# Fitting a minibinder to a DUF1343 protein, step by step

A helix-borne phenylalanine, with two arginines close by in the sequence, was the landmark of this site on a DUF1343 domain-containing protein from a Poribacteria bacterium. Most of the rest of the site was made of loops mixing aromatic and charged side chains. Nobody made or tested these binders, so every structure and binding effect here is a prediction.

Target sequence, possibly one domain of the protein: MIQLGLNLLLNEKRDIIKQRRVGLITNQTGVNENLERNTDLLSDFCNISALFSPEHGFFGSAQDGQKINSSIDKRHLIPIHSLYGDIRKPTQEMVDGLDMLIYDIQDIGSRFYTYISTLFLSMEIASECGIDFMVLDRPNPISGILVEGNILEPEFQSFIGAHPIPVRHGMTVGELAQLFKAETELDLSLIVVAMEGWNRSMWFDQTGLQWVPPSPNMPTVDTAVTYLGMCLIEGTNLSEGRGTTKPFEWIGAPWINGYNLVKRLNQLDLEGVLFRQIHFKPEFSKYAKEMCDGVQIHITDRVSAKPTEILLHLISAIIESYPDQFQFRSRFFNLLTGTDKIQEALLNNTPVAKISQSWQHKSEQFQKKRQAYLIY

Starting binder, 71 residues: MKFKLTLDEFLEFLKEDFKFYPDPQFEIRISEDGRRLFAKVSDPGGEFPYLVVGEYDEDDDKYDFDFEFPI

Here is the predicted structure of the unmutated complex.
């Protein structure tokens, strides 16, 4: 069993938070190994004066984030500020009177995941207001060894691509906070409470922790693995499997012949993955209530599989087989990839190996650069 | 990069980009001073919405849009 930053704070570092007025940035993942909530655990040791919750809210079910202070945690009588909707960054008014902001949210290891943006925006308001900022570190659930995918180009920076990092950055949120502070030269008192017993080669299922889905469409650790590539399906007219039981693992459309697509994909002999034909009918999202034909992506070896390249092979095969039916959601696809060059390359039938090779130099530079910010 | 679009271009973008959804619901609000735009695109099946924030630029009569994909 690993020890979370939350555990180390409570057991060994209480002096840092003693008598402080704290804002806690968290969601349903803010639990210890026994699924006890961080608010309950921390309330005996500091003054939690405000809660801040990103997308899906403090309980993981809320959809409406346009209002400040729309609810109160009845057990602790603490206001809950939504950071979802038209207010994504804590405001000066929300943090007024706080000594510290504490961030405690489980992320999934992918650049696309918007909690990274919540982290960075919260660090920014803390800097602007002279408030200390603490990260209670949690595992990268897909290991900290592997780095994969292109580096975001700065002009494509957005809420779904917060910083020029690879798709699979291989870092913990505490490590990302250190990188962000340094690269933006942010004037911030940053405290990262490190984990104990986690090492970079660990996958979430090796930590002894329970998986609490960080969002509704992230039901398992394997979803997080396929999401590294299959998130890009959102930028196309293909179903990414939302509205089904296998989001980001079932990919298809009504106009695909899944048998032929599976045959083509498996002939590529891609490492660590097998494809299987599946028919599905999404309950909502793209093609809701229509029968789709397509593929299930089976990760057979997490270490050798390269989901970012798997995505490129999938789209390339579909463009070739269905040139009249397939369409990019061009702007979304480019926001997700953080560049306009990958869509262009796919449309020009550039071999997948050349596409992935195009970012290899920058990936190697990132591998070297991240060393300065690694904790583990 | 940014989506820097006029309001009309943005409305057309939303319509085109969500054409693969059977019945998307659009909610668009603009602040009283015209400087902020909020858009919400939801699916009647109870799905989590796409959210968009726009910041108005007086110099070219466009908004800088930033999308939040549901996770």
């Amino acid at each position: 069993m690993i020890q979370l930053g939350l555990n180390l704070l409570l057991n060994e570092k209480r002096d840092i938070i003693k008598q402080r007025r704290v804002g806690l940035i968290t969601n349903q993942t803010g639990v210890n190994e026994n699924l006890e909530r961080n608010t309950d655990l921390l309330s005996d040791f500091c003054n939690i004066s405000a809660l801040f919750s990103p997308e899906h809210g403090f309980f993981g079910s809320a959809q409406d984030g346009q209002k400040i202070n729309s609810s109160i945690d009845k057990r602790h009588l603490i206001p809950i500020h939504s950071l979802y909707g038209d207010i994504r960054k804590p405001t000066q008014e929300m943090v007024d009177g706080l000594d510290m902001l504490i961030y405690d949210i489980q992320d999934i290891g992918s650049r696309f995941y918007t909690y990274i943006s919540t982290l960075f925006l919260s660090m920014e308001i803390a800097s602007e207001c002279g408030i200390d900022f603490m990260v209670l570190d949690r595992p990268n659930p897909i290991s900290g060894i592997l780095v994969e995918g292109n580096i975001l180009e700065p002009e494509f920076q957005s809420f779904i691509g917060a910083h020029p990092i690879p798709v699979r950055h291989g870092m913990t949120v505490g490590e990302l906070a250190q990188l962000f502070k340094a690269e933006t030269e942010l004037d911030l008192s940053l405290i990262v409470v490190a984990m104990e017993g986690w090492n970079r080669s660990m996958w979430f299922d090796q930590t002894g922790l329970q998986w609490v889905p960080p969002s509704p469409n992230m039901p398992t650790v394997d979803t997080a693995v396929t999401y590294l590539g299959m998130c890009l399906i959102e930028g196309t007219n293909l179903s990414e499997g939302r509205g089904t039981t296998k989001p980001f693992e079932w990919i298809g459309a009504p106009w695909i012949n899944g048998y032929n697509l599976v045959k083509r994909l498996n002939q590529l002999d891609l490492e660590g993955v097998l494809f299987r034909q599946i028919h599905f009918k999404p309950e909502f999202s793209k093609y809701a209530k229509e029968m789709c034909d397509g593929v299930q992506i089976h990760i057979t070896d997490r270490v050798s599989a390269k989901p970012t390249e798997i995505l490129l092979h999938l789209i390339s095969a579909i463009i070739e087989s269905y040139p009249d039916q397939f369409q990019f959601r061009s702007r979304f696809f480019n926001l997700l990839t953080g560049t306009d060059k990958i869509q262009e390359a796919l449309l020009n039938n550039t071999p997948v190996a050349k596409i992935s090779q195009s970012w290899q130099h920058k990936s190697e530079q990132f591998q070297k650069k991240r060393q300065a910010y690694l904790i583990y | 990069m940014k989506f820097k679009l006029t309001l009309d271009e943005f409305l057309e973008f939303l319509k085109e980009d969500f054409k693969f959804y059977p019945d998307p619901q659009f909610e668009i609000r603009i602040s009283e001073d015209g400087r902020r735009l909020f858009a919400k695109v939801s699916d009647p099946g109870g799905e989590f919405p796409y959210l968009v924030v726009g910041e108005y630029d007086e110099d070219d009569d466009k908004y800088d849009f930033d999308f939040e994909f549901p996770i």

That phenylalanine was F332, and binder residues F3, F13, D17, F18, Y50, F67 and F69 initially gathered around it. Below, residues numbered above 71 belong to the target, and lower numbers belong to the binder unless marked otherwise. Each step was built on, and compared with, the current lead, meaning the best design up to that point.

## 1. K40A

In the K40A variant, the predicted interaction with the target was weakened. Neither the lysine nor the alanine, on the binder's second strand, touched the target consistently. Elsewhere, F20 exchanged target Q327 for Y287 as a packing partner. These contacts did not explain the decline, and the starting design remained the current lead.

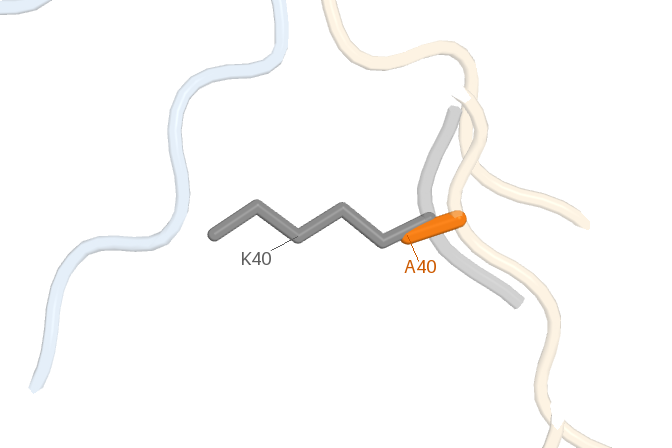
K40A, with no target residue near enough to draw; close-ups show the old side chain in gray, the new one in orange and target residues in blue. Each close-up shows one of several predicted models, with close polar atoms joined by dashes; the description keeps to bonds found in a majority of the models.

## 2. Y21F and F67L

The variant with Y21F and F67L, modelled in complex with the target, was seemingly a weaker binder. Loop residue 21 still lay against target S285 and K286, but without its hydroxyl it lost a hydrogen bond to R329. On the fourth strand, L67 kept the contact with F332 and added L335, while neighbouring D66 lost its backbone hydrogen bond to R88. The two effects could not be separated, and neither replacement was kept.

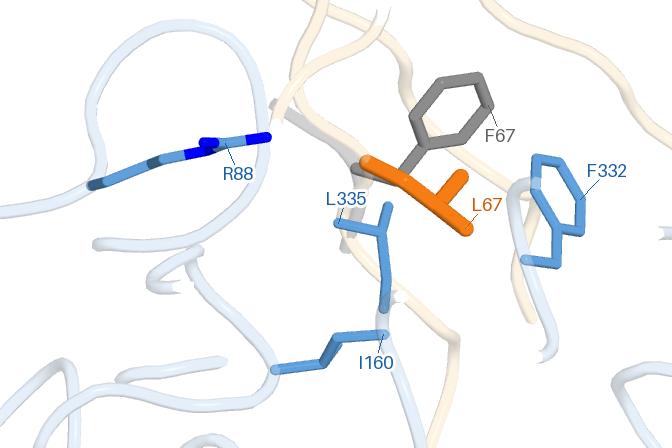
F67L with target R88, I160, F332 and L335.

## 3. P22F

P22F appeared highly detrimental to predicted binding. The proline had rested against target A288, whereas the phenylalanine variant could not be placed with confidence. Proline restricts the backbone, so it may have shaped the loop that also carried F20 and Y21, or the larger ring may simply have lacked room. P22 stayed.

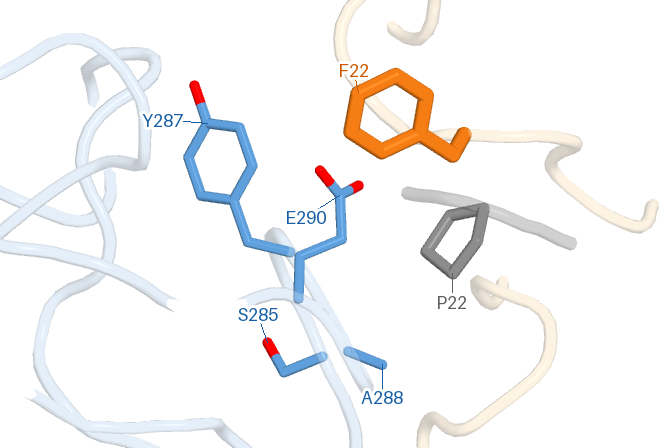
P22F with target S285, Y287, A288 and E290.

## 4. F69W

Introducing F69W brought a decline in computed binding. In the binder's C-terminal loop, F69 had sat among target I160, E234, F332 and L336. Tryptophan gained a hydrogen bond to E234 but lost L336, and binder F13 came away from F332. This largely nonpolar pocket probably suited the shape of phenylalanine better, and the replacement was dropped.

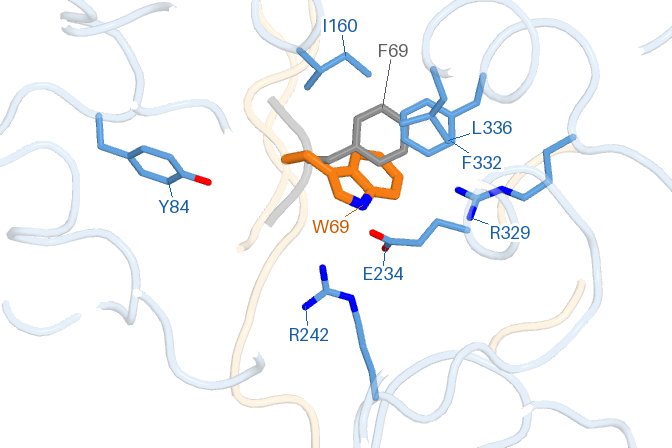
F69W with target I160, E234, F332, L336 and nearby residues.

## 5. R36L

With R36L, the modelled interaction was weakened. From the second strand, the arginine had hydrogen-bonded to the backbone of target D86, which a leucine side chain cannot do. Binder contacts also went missing between F38 and G85, Y50 and E234, and D66 and F159, although M1 reached L335 and I71 reached T114. The combined losses may have outweighed those gains. R36 was retained.

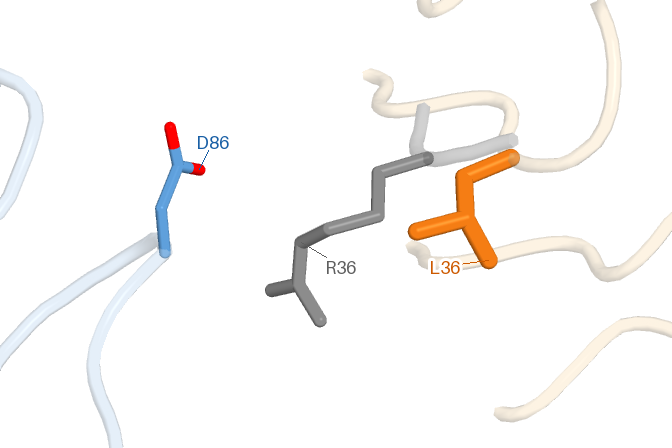
R36L with target D86.

## 6. F48Y and Y50V

The model carrying F48Y and Y50V was seemingly a weaker binder. Loop residue 48 kept its packing against target H56 and P216. On the third strand, however, the short valine had no lasting contact where Y50 had touched F332 and hydrogen-bonded to E234. F69 also lost E234 and L336. The contacts cast suspicion on position 50, but the pair was only tried together, and both were discarded.

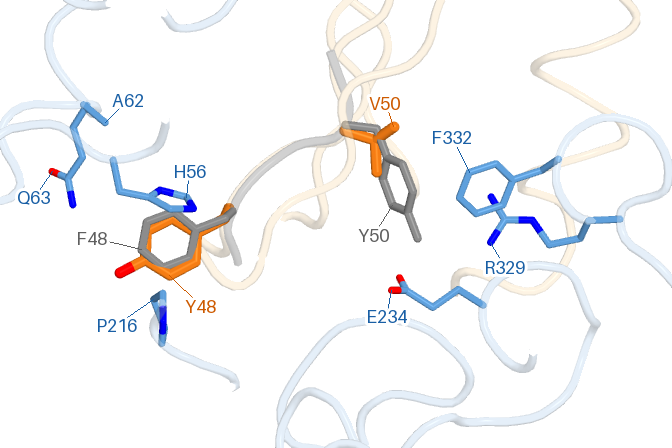
F48Y and Y50V with target H56, P216, E234, R329 and F332.

## 7. V53W

V53W appeared beneficial to predicted binding. On the third strand, valine had reached only target R88. Tryptophan spread across D86, R88 and F159 and hydrogen-bonded to the G85 backbone, while binder E68 gained a hydrogen bond to T114.

The broad indole ring, with its NH donor, probably suited this partly polar surface. The gain came despite losing the R36 bond to D86, the D66 backbone bond to R88 and the packing of F20 on Q327, so none of those looked indispensable. This variant became the current lead.

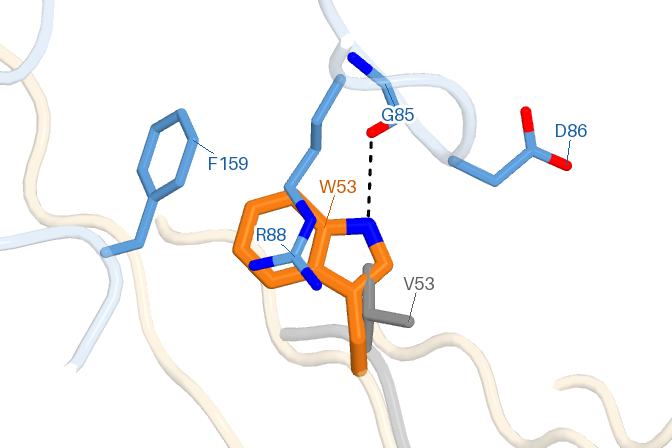
V53W with target G85, D86, R88 and F159.

## 8. F13L and F20W

Introducing F13L and F20W together produced a large decline in computed binding. On the binder's first helix, L13 held on to target R331 but lost F332, and nearby D17 lost its packing and salt bridge with R329. In the following loop, W20 kept N237 and the backbone hydrogen bond with Y287, trading K286 for packing against Y287, Q327 and R329. Disruption around the helix was a possible cause, though neither replacement could be blamed alone. The pair was rejected.

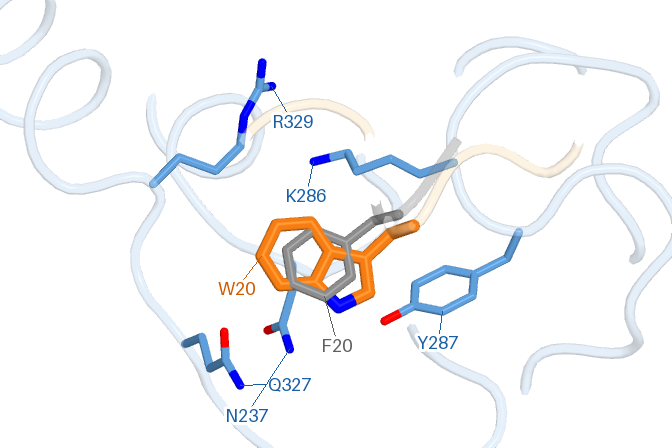
F20W with target N237, K286, Y287, Q327 and R329.

## 9. F13Y

In the F13Y variant, the predicted interaction was essentially preserved. The tyrosine touched target R331 but not F332, and binder D17 and F18 also slipped off F332. W53 lost F159, while F20 picked up Q327 and F69 picked up C231. Since leucine had also lost F332, that loss alone seemed unlikely to explain the previous step. With no clear gain, F13 stayed.

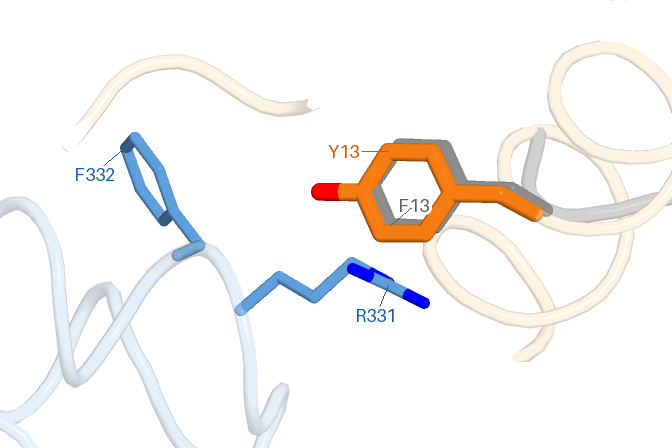
F13Y with target R331 and F332.

## 10. F20W and I71Q

The variant combining F20W and I71Q, modelled with the target, was seemingly a stronger binder. W20 again lay against N237, Y287, Q327 and R329. At the C-terminus, glutamine gave up the isoleucine's packing on Y113, Y115 and S215 and its backbone bond to target E55. It instead touched Y84, kept the backbone bond to S215 and added backbone bonding to N217. Meanwhile, Y50 moved its hydrogen bond from E234 to R329 and packed against F332.

Wider coverage by the indole and a reseated tail could both have helped. Neither replacement was isolated, although W20 was evidently compatible with a better design. Both joined W53 in the current lead.

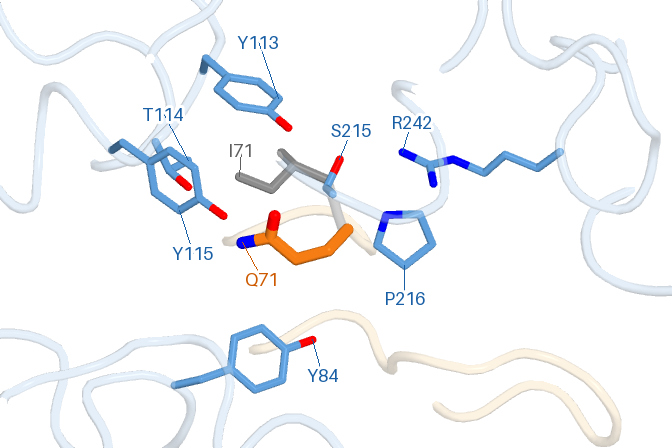
I71Q with target Y84, Y113, Y115, S215 and nearby residues.

## 11. Y50Q

Y50Q appeared strongly detrimental to modelled binding. Tyrosine had supplied a hydrogen bond to target R329 and a ring against F332, but glutamine only grazed them. F48 lost Y84 and E68 lost its packing on T114, and new Q71 contacts with Y113, T114 and Y115 did not compensate. As the valine had hinted, this position probably needed the reach and flat surface of tyrosine. Y50 was retained.

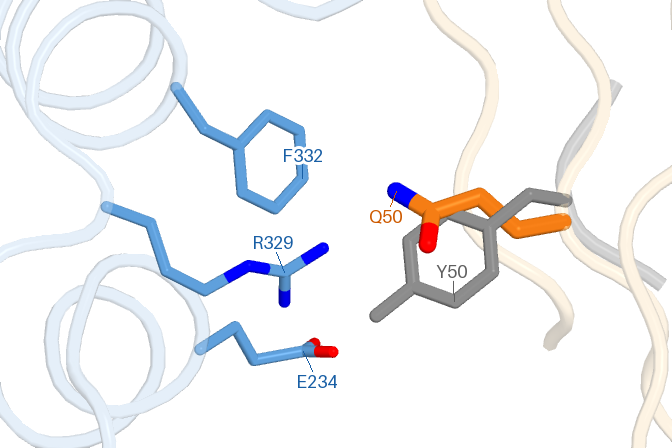
Y50Q with target E234, R329 and F332.

## 12. E68M

Introducing E68M gave no real shift in computed binding. On the fourth strand, methionine packed against target Y84, T114 and F159 just as glutamate had, without the hydrogen bond to T114. Q71 took up a bond to T114 and touched Y113, while Y50 lost F332. A side chain of suitable length seemed to matter more here than charge. The current lead kept E68.

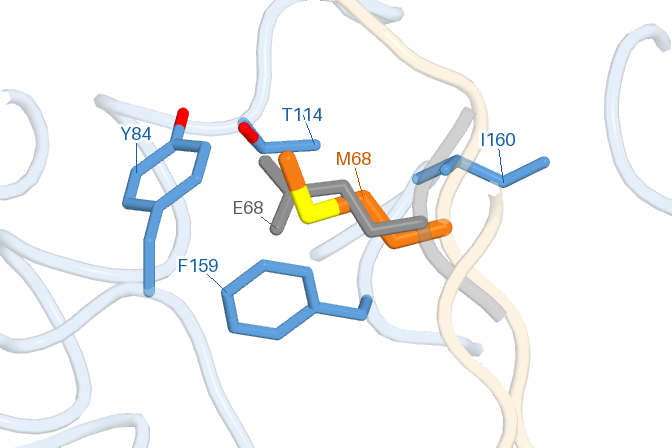
E68M with target Y84, T114, F159 and I160.

## 13. K2V

In the K2V variant, the predicted interaction was strengthened. Near the N-terminus, lysine had only brushed target E155, whereas valine settled against F156. A compact nonpolar group on an aromatic ring plausibly offered more than a flexible charge with no firm partner.

Further away, F48 exchanged Y84 for F284 and P70 packed against R242, while Y21 lost its hydrogen bond to R329 and P49 its backbone bond to Y84. The benefit therefore may not have been purely local. V2 was carried into the current lead.

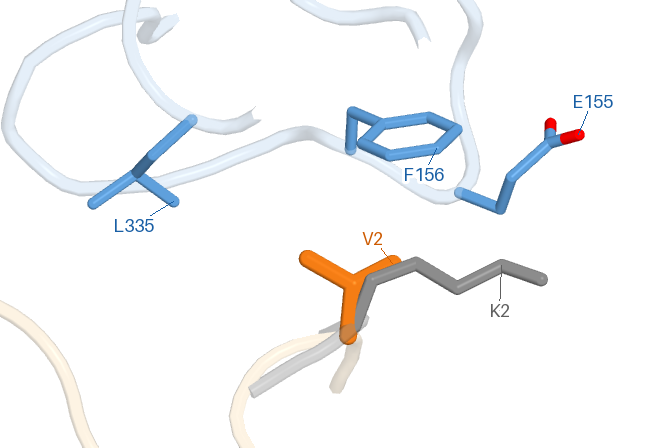
K2V with target E155, F156 and L335.

## 14. F69Q

The F69Q variant was seemingly a weaker binder in the modelled complex. Glutamine kept target F332 and found a hydrogen bond to Y227, but abandoned I160, E234 and L336. New hydrogen bonds from Y21 to R329 and Y50 to E234 did not rescue it. Like tryptophan, it gained a polar bond and lost L336, suggesting that a snug nonpolar fit counted for more in this pocket. F69 stayed.

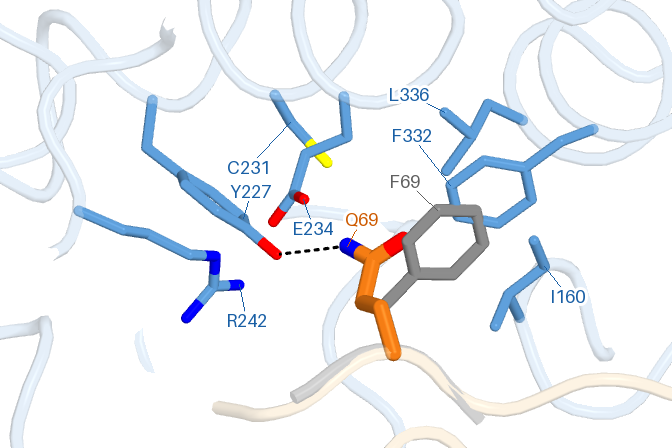
F69Q with target I160, Y227, E234, F332 and L336.

## 15. Y50Q with V2 present

Y50Q appeared detrimental to predicted binding in this background, though less severely than before. This time glutamine did hydrogen-bond to target R329, but it did not pack against F332. Q71 lost backbone bonds to S215 and N217, while P49 regained its bond to Y84. Reproducing the tyrosine's hydrogen bond was apparently not enough without its ring, and the replacement was dropped.

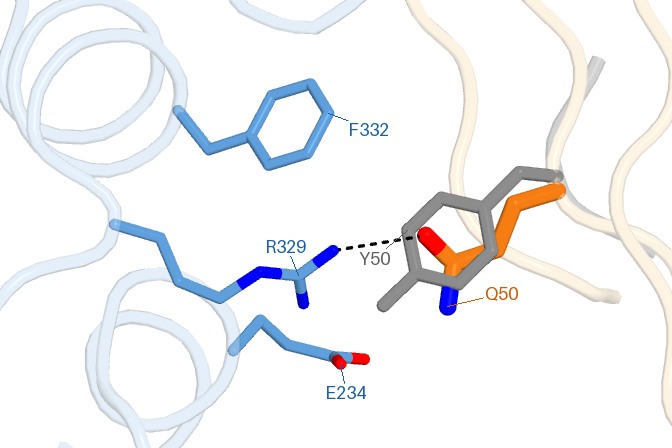
Y50Q with target E234, R329 and F332.

## 16. F67Y

Introducing F67Y led to a decline in computed binding. Both rings packed against target F332 and L335, but the added hydroxyl found no target partner. Y50 lost F332 and switched its hydrogen bond from R329 to E234, while Y21 bonded to R329 and Q71 touched Y113. The hydroxyl may have disturbed the cluster around F332, although the unchanged contacts at position 67 left the cause uncertain. F67 was kept.

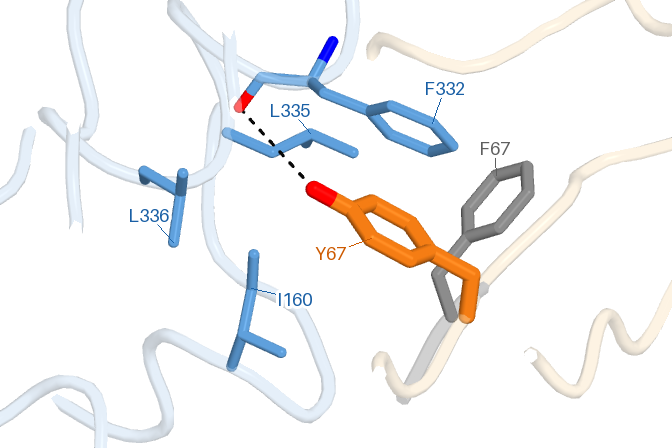
F67Y with target I160, F332, L335 and L336.

## The resulting design

The best design came from step 13 and carried K2V, F20W, V53W and I71Q. It was predicted to bind far better than the starting design, with a confidently modelled interface.

Final binder sequence: MVFKLTLDEFLEFLKEDFKWYPDPQFEIRISEDGRRLFAKVSDPGGEFPYLVWGEYDEDDDKYDFDFEFPQ

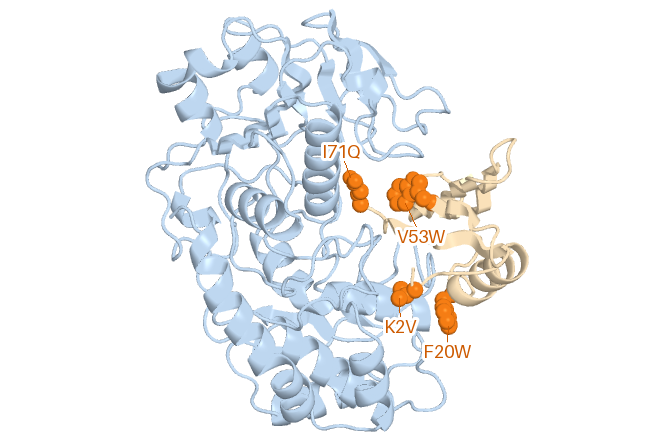
The whole final complex, with the target in pale blue, the binder in pale orange and the side chains that differ from the start as orange spheres.

## What this target wants from a binder

The predictions favored an aromatic cluster around target F332. That meant phenylalanine at binder position 69 to fill the I160 and L336 pocket, phenylalanine at 67 against L335, and tyrosine at 50 to offer both a ring and a hydrogen bond. F3, F13 and F18 completed the cluster, with D17 forming a salt bridge to R329.

Around that core, the models favored tryptophan at 53 over the target's G85 to R88 loop, valine at 2 against F156, and proline at 22 beside A288. W20 and Q71 were supported as a pair, each also bonding to the target through its backbone. K40, which ended up in a salt bridge with target D64, and R36 both fared better than their nonpolar replacements. Tyrosine at 13 and methionine at 68 were tolerated.

The predictions argued against removing the ring at 50, enlarging 69 or making it polar, adding a hydroxyl at 67, and putting a bulky ring at 22. Within the F332 cluster, a new hydrogen bond did not make up for lost packing.